# Designing a minibinder against a Pelotomaculum plasmid stabilization system protein

The target is a plasmid stabilization system protein from an unclassified Pelotomaculum, possibly a single domain of it.

Target sequence: MGQKKYEVIISDAALNMLDSHIDFLARVNVNAARRTMDEILDNIESLQFNPERFPSYENRFLTDSHYRKMLSAKRYFIIYEISGNNVFVDYIVDCRQDYDWLIIS

Starting binder, the first working design: MDNVDYIIELIDESKGIKLEPSERHKDIFYIAGLAVEAFENGNEDEARKFLSKLSEADQLKLIARYRLKRAKQ

Predicted complex (target, then binder):
């Protein structure tokens, strides 16, 4: 049985969040920002296969969401949904922040 | 591999596909467009020169967009 390949689609919100994380990290160390960005992108690309492998994420403010979360680069959650043959990466948040609140804002 | 080298590699892999500009990064996409045009005309040195005008953070943002576009192929 062949492995199913999903189309991974990045939201504007997720892309803007990634840009902000890059800006923050690059203020400190560009090489660290590059490594962190590369790891996040590798993890996003990996969602082409077996995207069900990561657990569901429950947001305390949203009761009907079908989000999943993947820890990336030890600091970030990639928050995504699976729909048909698509994976929608909706947010990329710092795991140390109140991202339940951040996502609804 | 430095960021400019990587962007050139990504432009080559994409066969010169231009990224769609966003309101927040108009100058980044303008410079990227000049670099792609120079690269397609066979002038890799000029393409590198354009990309080097970007801040290192903006180079990373450009890398991210090329990688994400590549993944959709």
């Amino acid at each position: 049985m062949g492995q199913k390949k999903y189309e991974v689609i990045i939201s504007d919100a997720a892309l803007n969040m990634l840009d902000s994380h890059i800006d923050f990290l690059a203020r400190v160390n560009v090489n660290a920002a590059r490594r962190t960005m590369d790891e996040i992108l590798d993890n996003i690309e990996s969602l082409q296969f077996n995207p069900e492998r990561f657990p569901s994420y429950e947001n305390r403010f949203l009761t009907d969401s079908h989000y999943r979360k993947m820890l990336s680069a030890k600091r970030y959650f990639i928050i995504y949904e699976i729909s048909g043959n698509n994976v929608f990466v909706d947010y990329i948040v710092d795991c140390r922040q109140d991202y339940d609140w951040l996502i609804i804002s | 591999m430095d960021n400019v080298d990587y962007i050139i590699e990504l432009i080559d892999e994409s066969k010169g596909i231009k990224l769609e500009p966003s309101e927040r990064h108009k100058d980044i996409f303008y410079i990227a467009g000049l670099a792609v045009e120079a690269f397609e005309n066979g002038n890799e040195d000029e393409a590198r020169k354009f990309l080097s005008k970007l801040s290192e953070a903006d180079q990373l943002k450009l890398i991210a967009r090329y990688r994400l576009k590549r993944a959709k192929q």

All structures here are computer-generated, and their binding effects are predicted, not measured.

## M1Q, D2S, E23G and F29L

The backbone of binder M1 hydrogen-bonds to target R34, which D2 only grazes. Binder E23 and F29 make no lasting contact. What is the expected effect of these changes on binding?

Result: Essentially none is expected, and the working design stays. Q1 keeps the backbone bond, which needs no particular side chain, S2 still grazes R34, and G23 and L29 remain off the interface.

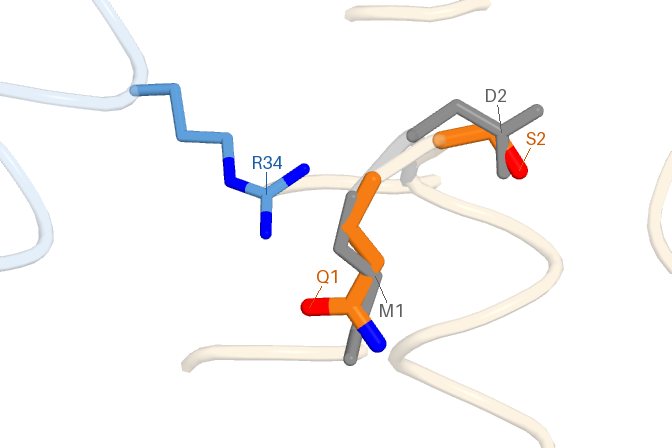
M1Q and D2S beside target R34, with old side chains gray, new ones orange and target residues blue. Here and below, any dashes link polar atoms that lie close in one sampled model; the description keeps to bonds found in a majority of the models.

## D2M and R67N

Binder D2 grazes target R34. R67, on the binder's fourth helix, forms salt bridges with target D38, D42 and E45 and rests against L41. Does this variant bind more tightly than the working design?

Result: No, it is predicted to bind far less tightly and is dropped. No reliable bound structure emerges. Short, neutral asparagine probably cannot span that acidic patch, although D2M may contribute.

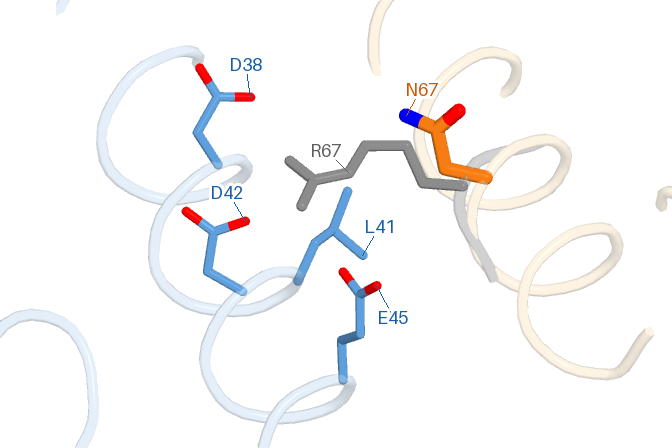
R67N with target D38, L41, D42 and E45.

## M1F and R67W

Binder M1 bonds through its backbone to target R34, while R67 pairs with the acidic patch around target L41. Do these aromatic replacements hurt binding?

Result: Yes, predicted binding suffers, and neither is kept. F1 lies against R34 without the backbone bond. W67 rests on L41, D42 and E45, suggesting that its bulk recovers packing but cannot replace the lost polar interactions.

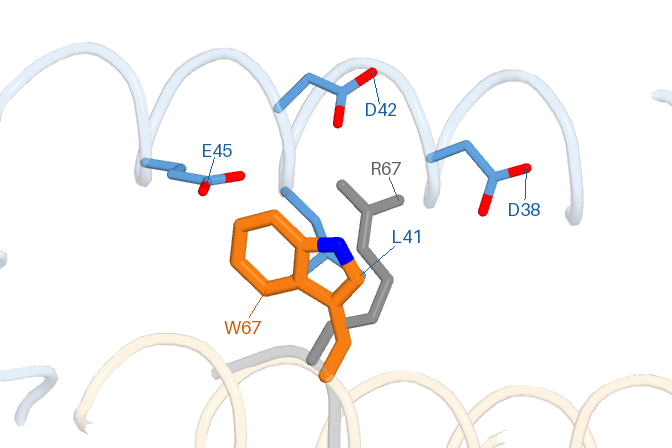
R67W with target D38, L41, D42 and E45.

## K61E and Q73L

Binder K61, on the fourth helix, lies against target D19 and I22 and forms a salt bridge with D23. The terminal Q73 brushes target K5. How would you rate this pair?

Result: Most likely very harmful to predicted binding, so it is discarded. E61 loses the bridge and puts a negative charge beside D19, the probable cause. L73 makes no lasting contact. Binder H25 loses its hydrogen bond to D19, while binder R24 gains bonds to N16 and D19.

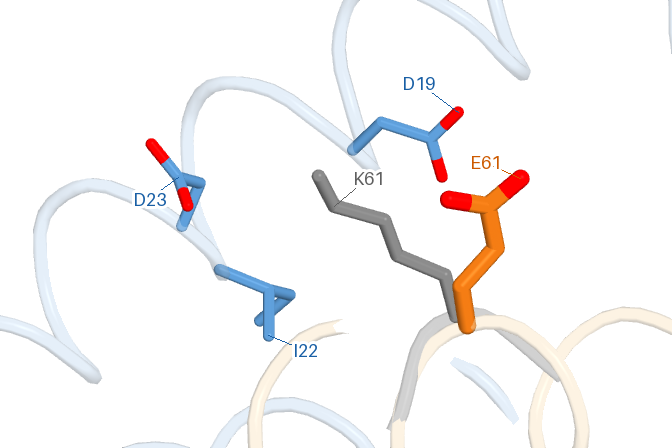
K61E with target D19, I22 and D23.

## L60R and K61R

Binder L60 nestles among target I22, A33, R34 and M37. Its neighbor K61 bridges to target D23. Which binds more strongly, the variant or the working design?

Result: The working design, by a wide predicted margin. The variant has no dependable binding position. Since K61R preserves the charge, the likelier problem is placing arginine in the largely nonpolar site of L60.

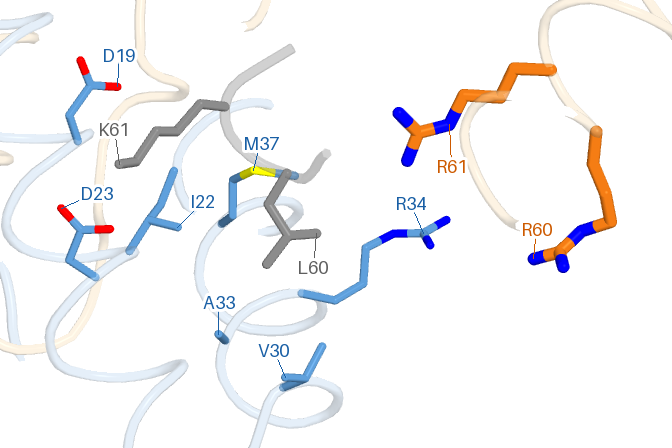
L60R and K61R, laid onto the earlier design's pose, with target D19, I22, D23, V30, A33, R34 and M37.

## R24H, A57L, L60S and R67S

Binder R24, in a loop, rests on target N16, and A57 skims I22, D23 and A26. L60 occupies the site beside target M37, and R67 meets the acidic patch. Do these changes tend to improve or spoil binding?

Result: They are predicted to spoil it badly and are rejected. The complex cannot be placed with confidence. The small serines plausibly give up both nonpolar packing and salt bridges, but individual effects cannot be separated.

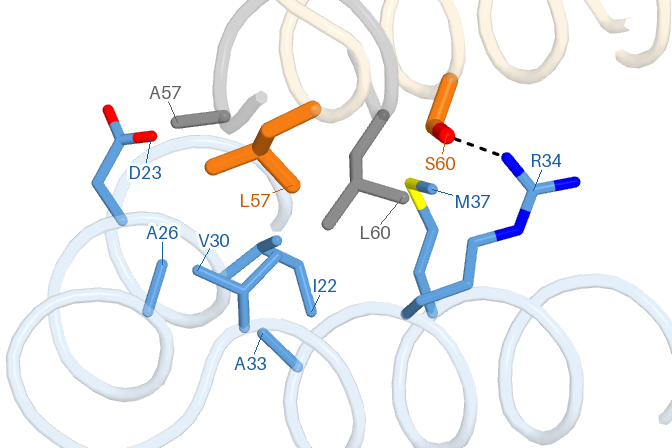
L60S and A57L with target I22, D23, A26, V30, A33, R34 and M37.

## N3Q, Y6E, L60V and R65N

On the binder's first helix, N3 hydrogen-bonds to target R34 and Y6 grazes it. L60 sits between target I22 and M37, while R65 touches L15 and bridges to D19. What effect is expected?

Result: Binding is expected to fall sharply, so the working design remains. No trustworthy complex forms in the model. Valine may underfill the leucine site, and N65 lacks the charge to pair with D19, though any of the changes could contribute.

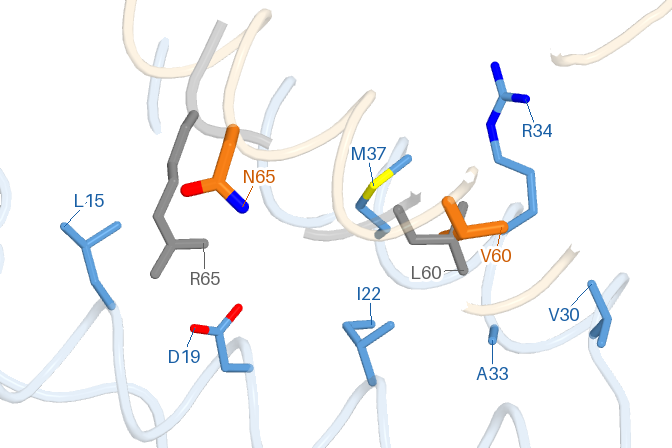
L60V and R65N with target L15, D19, I22, V30, A33, R34 and M37.

## D2E, A57G, K61L and K72Y

Binder D2 and A57 contact the target only lightly, and K61 bridges to target D23. K72, at the end of the fourth helix, brushes target strand residues E7 and V8. Is the variant a tighter binder?

Result: No, it is modelled as much weaker and is set aside. Y72 lies along V8, I9 and I10 and hydrogen-bonds to the I10 backbone. However, L61 retains only packing on D19, and the binder's M1 bond to R34 and A64 contact with L41 disappear. Losing the D23 bridge may outweigh the new strand contacts.

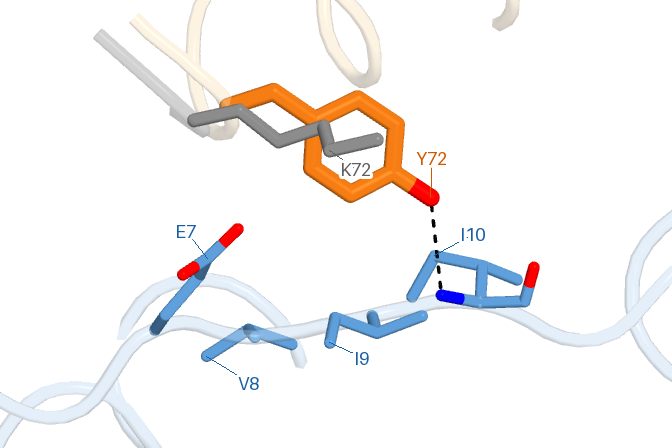
K72Y with target E7, V8, I9 and I10.

## N3T, D5E, R24K and G33N

Binder N3 hydrogen-bonds to target R34, and R24 leans on N16. Binder D5 and G33 have no persistent contact. Does this set hurt binding?

Result: No, it is predicted to be essentially neutral, and it is not adopted. T3 preserves the hydrogen bond, K24 only skims N16, and E5 and N33 stay clear. Binder A64 loses contact with M37, apparently at little cost.

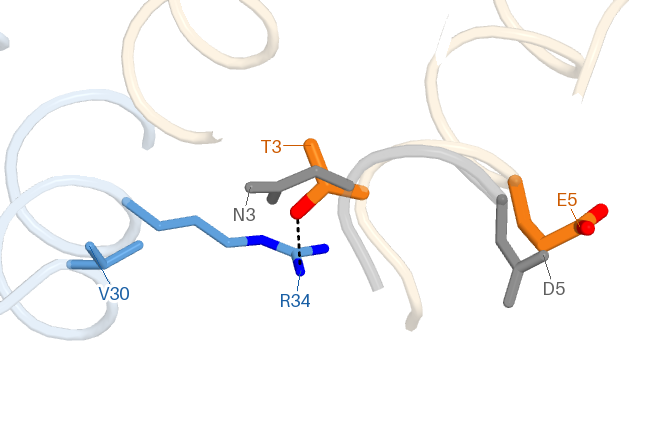
N3T and D5E with target V30 and R34.

## R67Y and K72M

Binder R67 bridges to target D38, D42 and E45, while K72 just reaches E7 and V8. How do these changes rate?

Result: Most likely neutral for predicted binding, leaving the working design in place. Y67 rests on L41 and E45 and hydrogen-bonds to D42 and E45. M72 contacts V8, E45 and Q48. Binder R24 also gains a hydrogen bond to N16, as does the A71 backbone to Q48. Tyrosine's hydroxyl may partly replace the salt bridges, or the other gains may mask a loss.

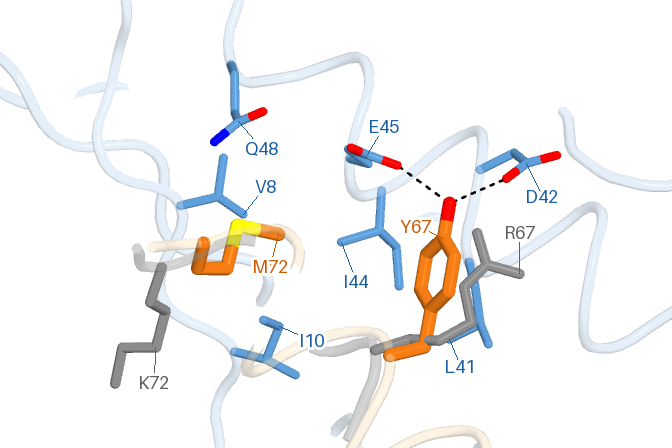
R67Y and K72M with target V8, I10, L41, D42, I44, E45 and Q48.

## R24P and E56D

Binder R24 lies against target N16, and E56, on the fourth helix, against V30. Does the variant or the working design bind more strongly?

Result: Neither; they are predicted to be equivalent, and the working design stays. P24 loses the N16 contact, which therefore seems dispensable. The shorter D56 still reaches V30.

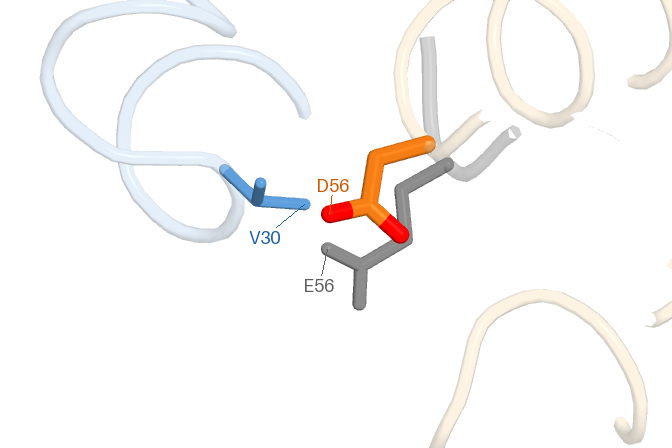
E56D with target V30.

## A71L and K72N

Binder A71 rests on target E45, and K72 brushes the strand at E7 and V8. Does this pair improve or spoil binding?

Result: It is predicted to improve binding, and this becomes the working design. L71 spans V8, E45 and Q48, with its backbone hydrogen-bonded to Q48. N72 touches E7 and hydrogen-bonds to the V8 backbone. A larger nonpolar side chain and an amide suited to an exposed strand edge probably secure the helix end, though the credit cannot be divided.

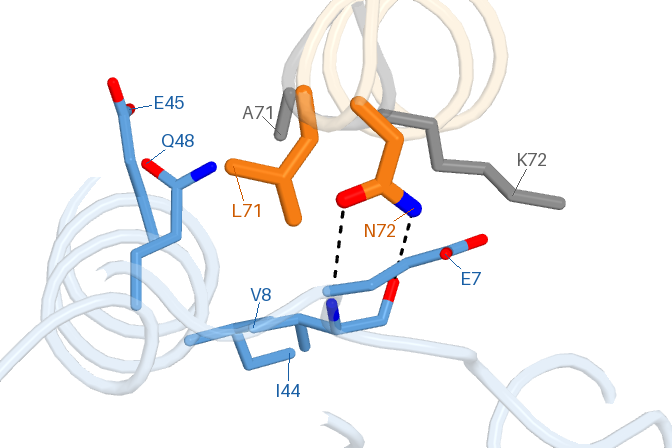
A71L and K72N with target E7, V8, I44, E45 and Q48.

## H25F and L60K

Binder H25, in a loop, hydrogen-bonds to target D19. L60 fits among target I22, A33, R34 and M37. What should happen to binding?

Result: It is expected to drop steeply, and the changes are discarded. F25 touches D19 but cannot hydrogen-bond. K60 keeps leucine's neighbors, yet probably pays for bringing a positive charge into nonpolar surroundings near R34.

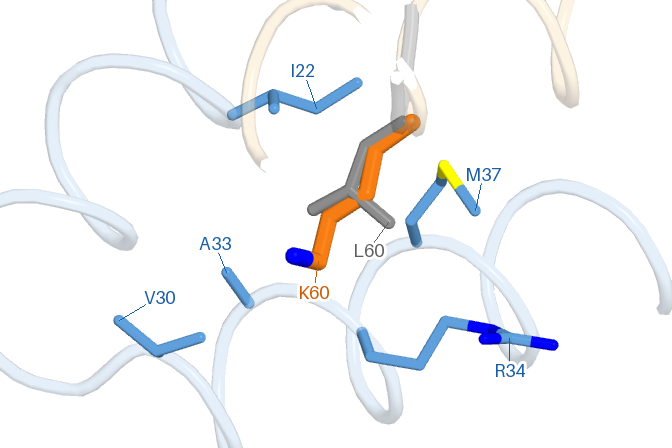
L60K with target I22, V30, A33, R34 and M37.

## E56I, L60W, K61R and R67I

Along the binder's fourth helix, E56 touches target V30, L60 sits by M37, K61 bridges to D23, and R67 engages the acidic patch. Does this variant hold the target more tightly?

Result: No, far less tightly by prediction, so it is dropped. The binder shifts position: W60 now meets I10, L15 and L41, R61 bridges to D42, and I56 and I67 only skim the target. Binder I63 and L68 lose their packing on M37 and L41. An oversized tryptophan and the loss of a polar residue at 67 may together dislodge the helix.

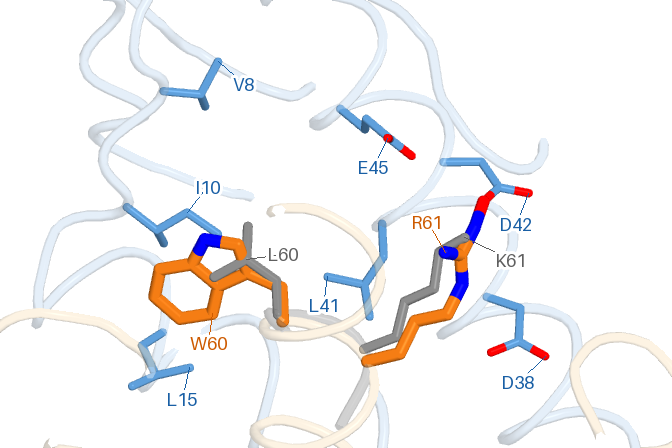
L60W and K61R, with the old binder laid onto the new pose, beside target V8, I10, L15, D38, L41, D42 and E45.

## E56D, L60F, K61L and R65Q

Binder E56 contacts target V30, and L60 lies between I22 and M37. K61 and R65 bridge to target D23 and D19, respectively. Is binding hurt?

Result: Yes, it is predicted to weaken, and the set is not kept. D56 holds V30, F60 extends its contacts to A26 and V30, and binder R70 gains a salt bridge to E45. But L61 and Q65 lose their bridges, which probably costs more than the added contacts return.

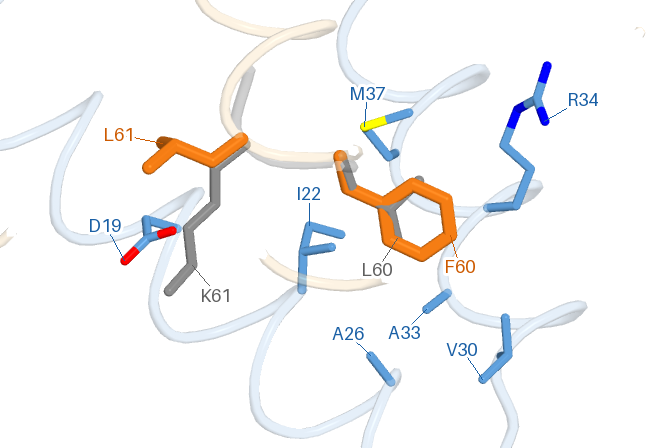
L60F and K61L with target D19, I22, A26, V30, A33, R34 and M37.

## M1Q, L19F, E44K and E56D

The binder's M1 backbone bonds to target R34, and E56 touches V30. Binder L19, in a loop, and E44, on the third helix, make no lasting contact. How would you rate this set?

Result: Most likely beneficial to predicted binding, and it becomes the working design. Q1 lets go of R34, D56 keeps V30, and F19 and K44 stay off the interface. Binder R65 regains packing on L15, but the contacts do not clearly explain the improvement. M1Q and E56D both appeared in neutral designs earlier.

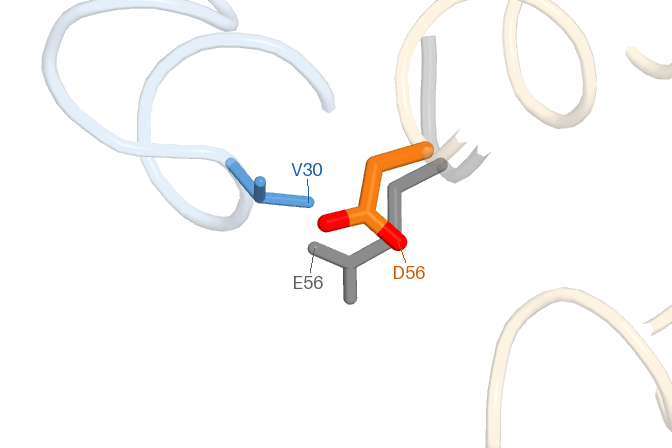
E56D with target V30.

## L10V and N41S

Binder L10, on the first helix, and N41, on the second, have no steady contact with the target. Which binds more strongly, this variant or the working design?

Result: The working design is predicted to be stronger and is retained. Neither new residue engages the target, while binder R24 gains a hydrogen bond to N16 and I63 gains packing on R34. The contacts do not explain the loss; the binder's own fold may be affected.

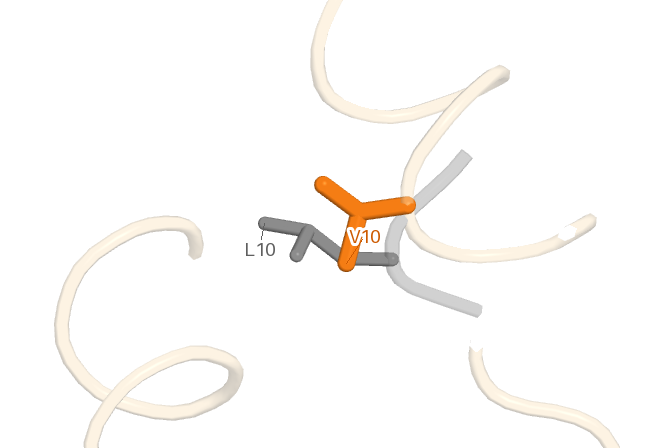
L10V, with no target residue close enough to be drawn.

## The best design and what this target wants

The best design carries M1Q, L19F, E44K, E56D, A71L and K72N. It has a confidently modelled interface and is predicted to bind better than the starting binder.

Final sequence: QDNVDYIIELIDESKGIKFEPSERHKDIFYIAGLAVEAFENGNKDEARKFLSKLSDADQLKLIARYRLKRLNQ

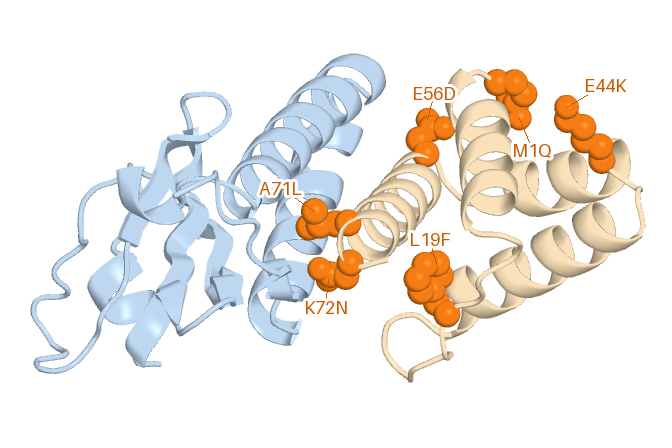
The final complex, with the target pale blue, the binder pale orange and side chains that differ from the start as orange spheres.

The predictions favor an interface carried by the binder's fourth helix. Leucine suits position 60, among target I22, A33, R34 and M37, with binder I63, A64 and L68 continuing the nonpolar packing over M37, L41 and I10. Around this core, they favor positive side chains facing target acids: K61 for D23, R65 for D19, and R67 for D38, D42 and E45. Tyrosine at 67 is tolerated in a design that also carries K72M. At the helix end, L71 and N72 together add packing and backbone hydrogen bonds at target V8 and Q48. Binder positions 1, 24 and 56 appear more forgiving.

The predictions disfavor every tested design that replaces L60 or K61, although each includes other changes. Avoid charge at 60, an acid at 61, and side chains at 67 that cannot bond to the acidic patch. Extra packing does not reliably make up for lost salt bridges, and even changes away from the interface can lower predicted binding.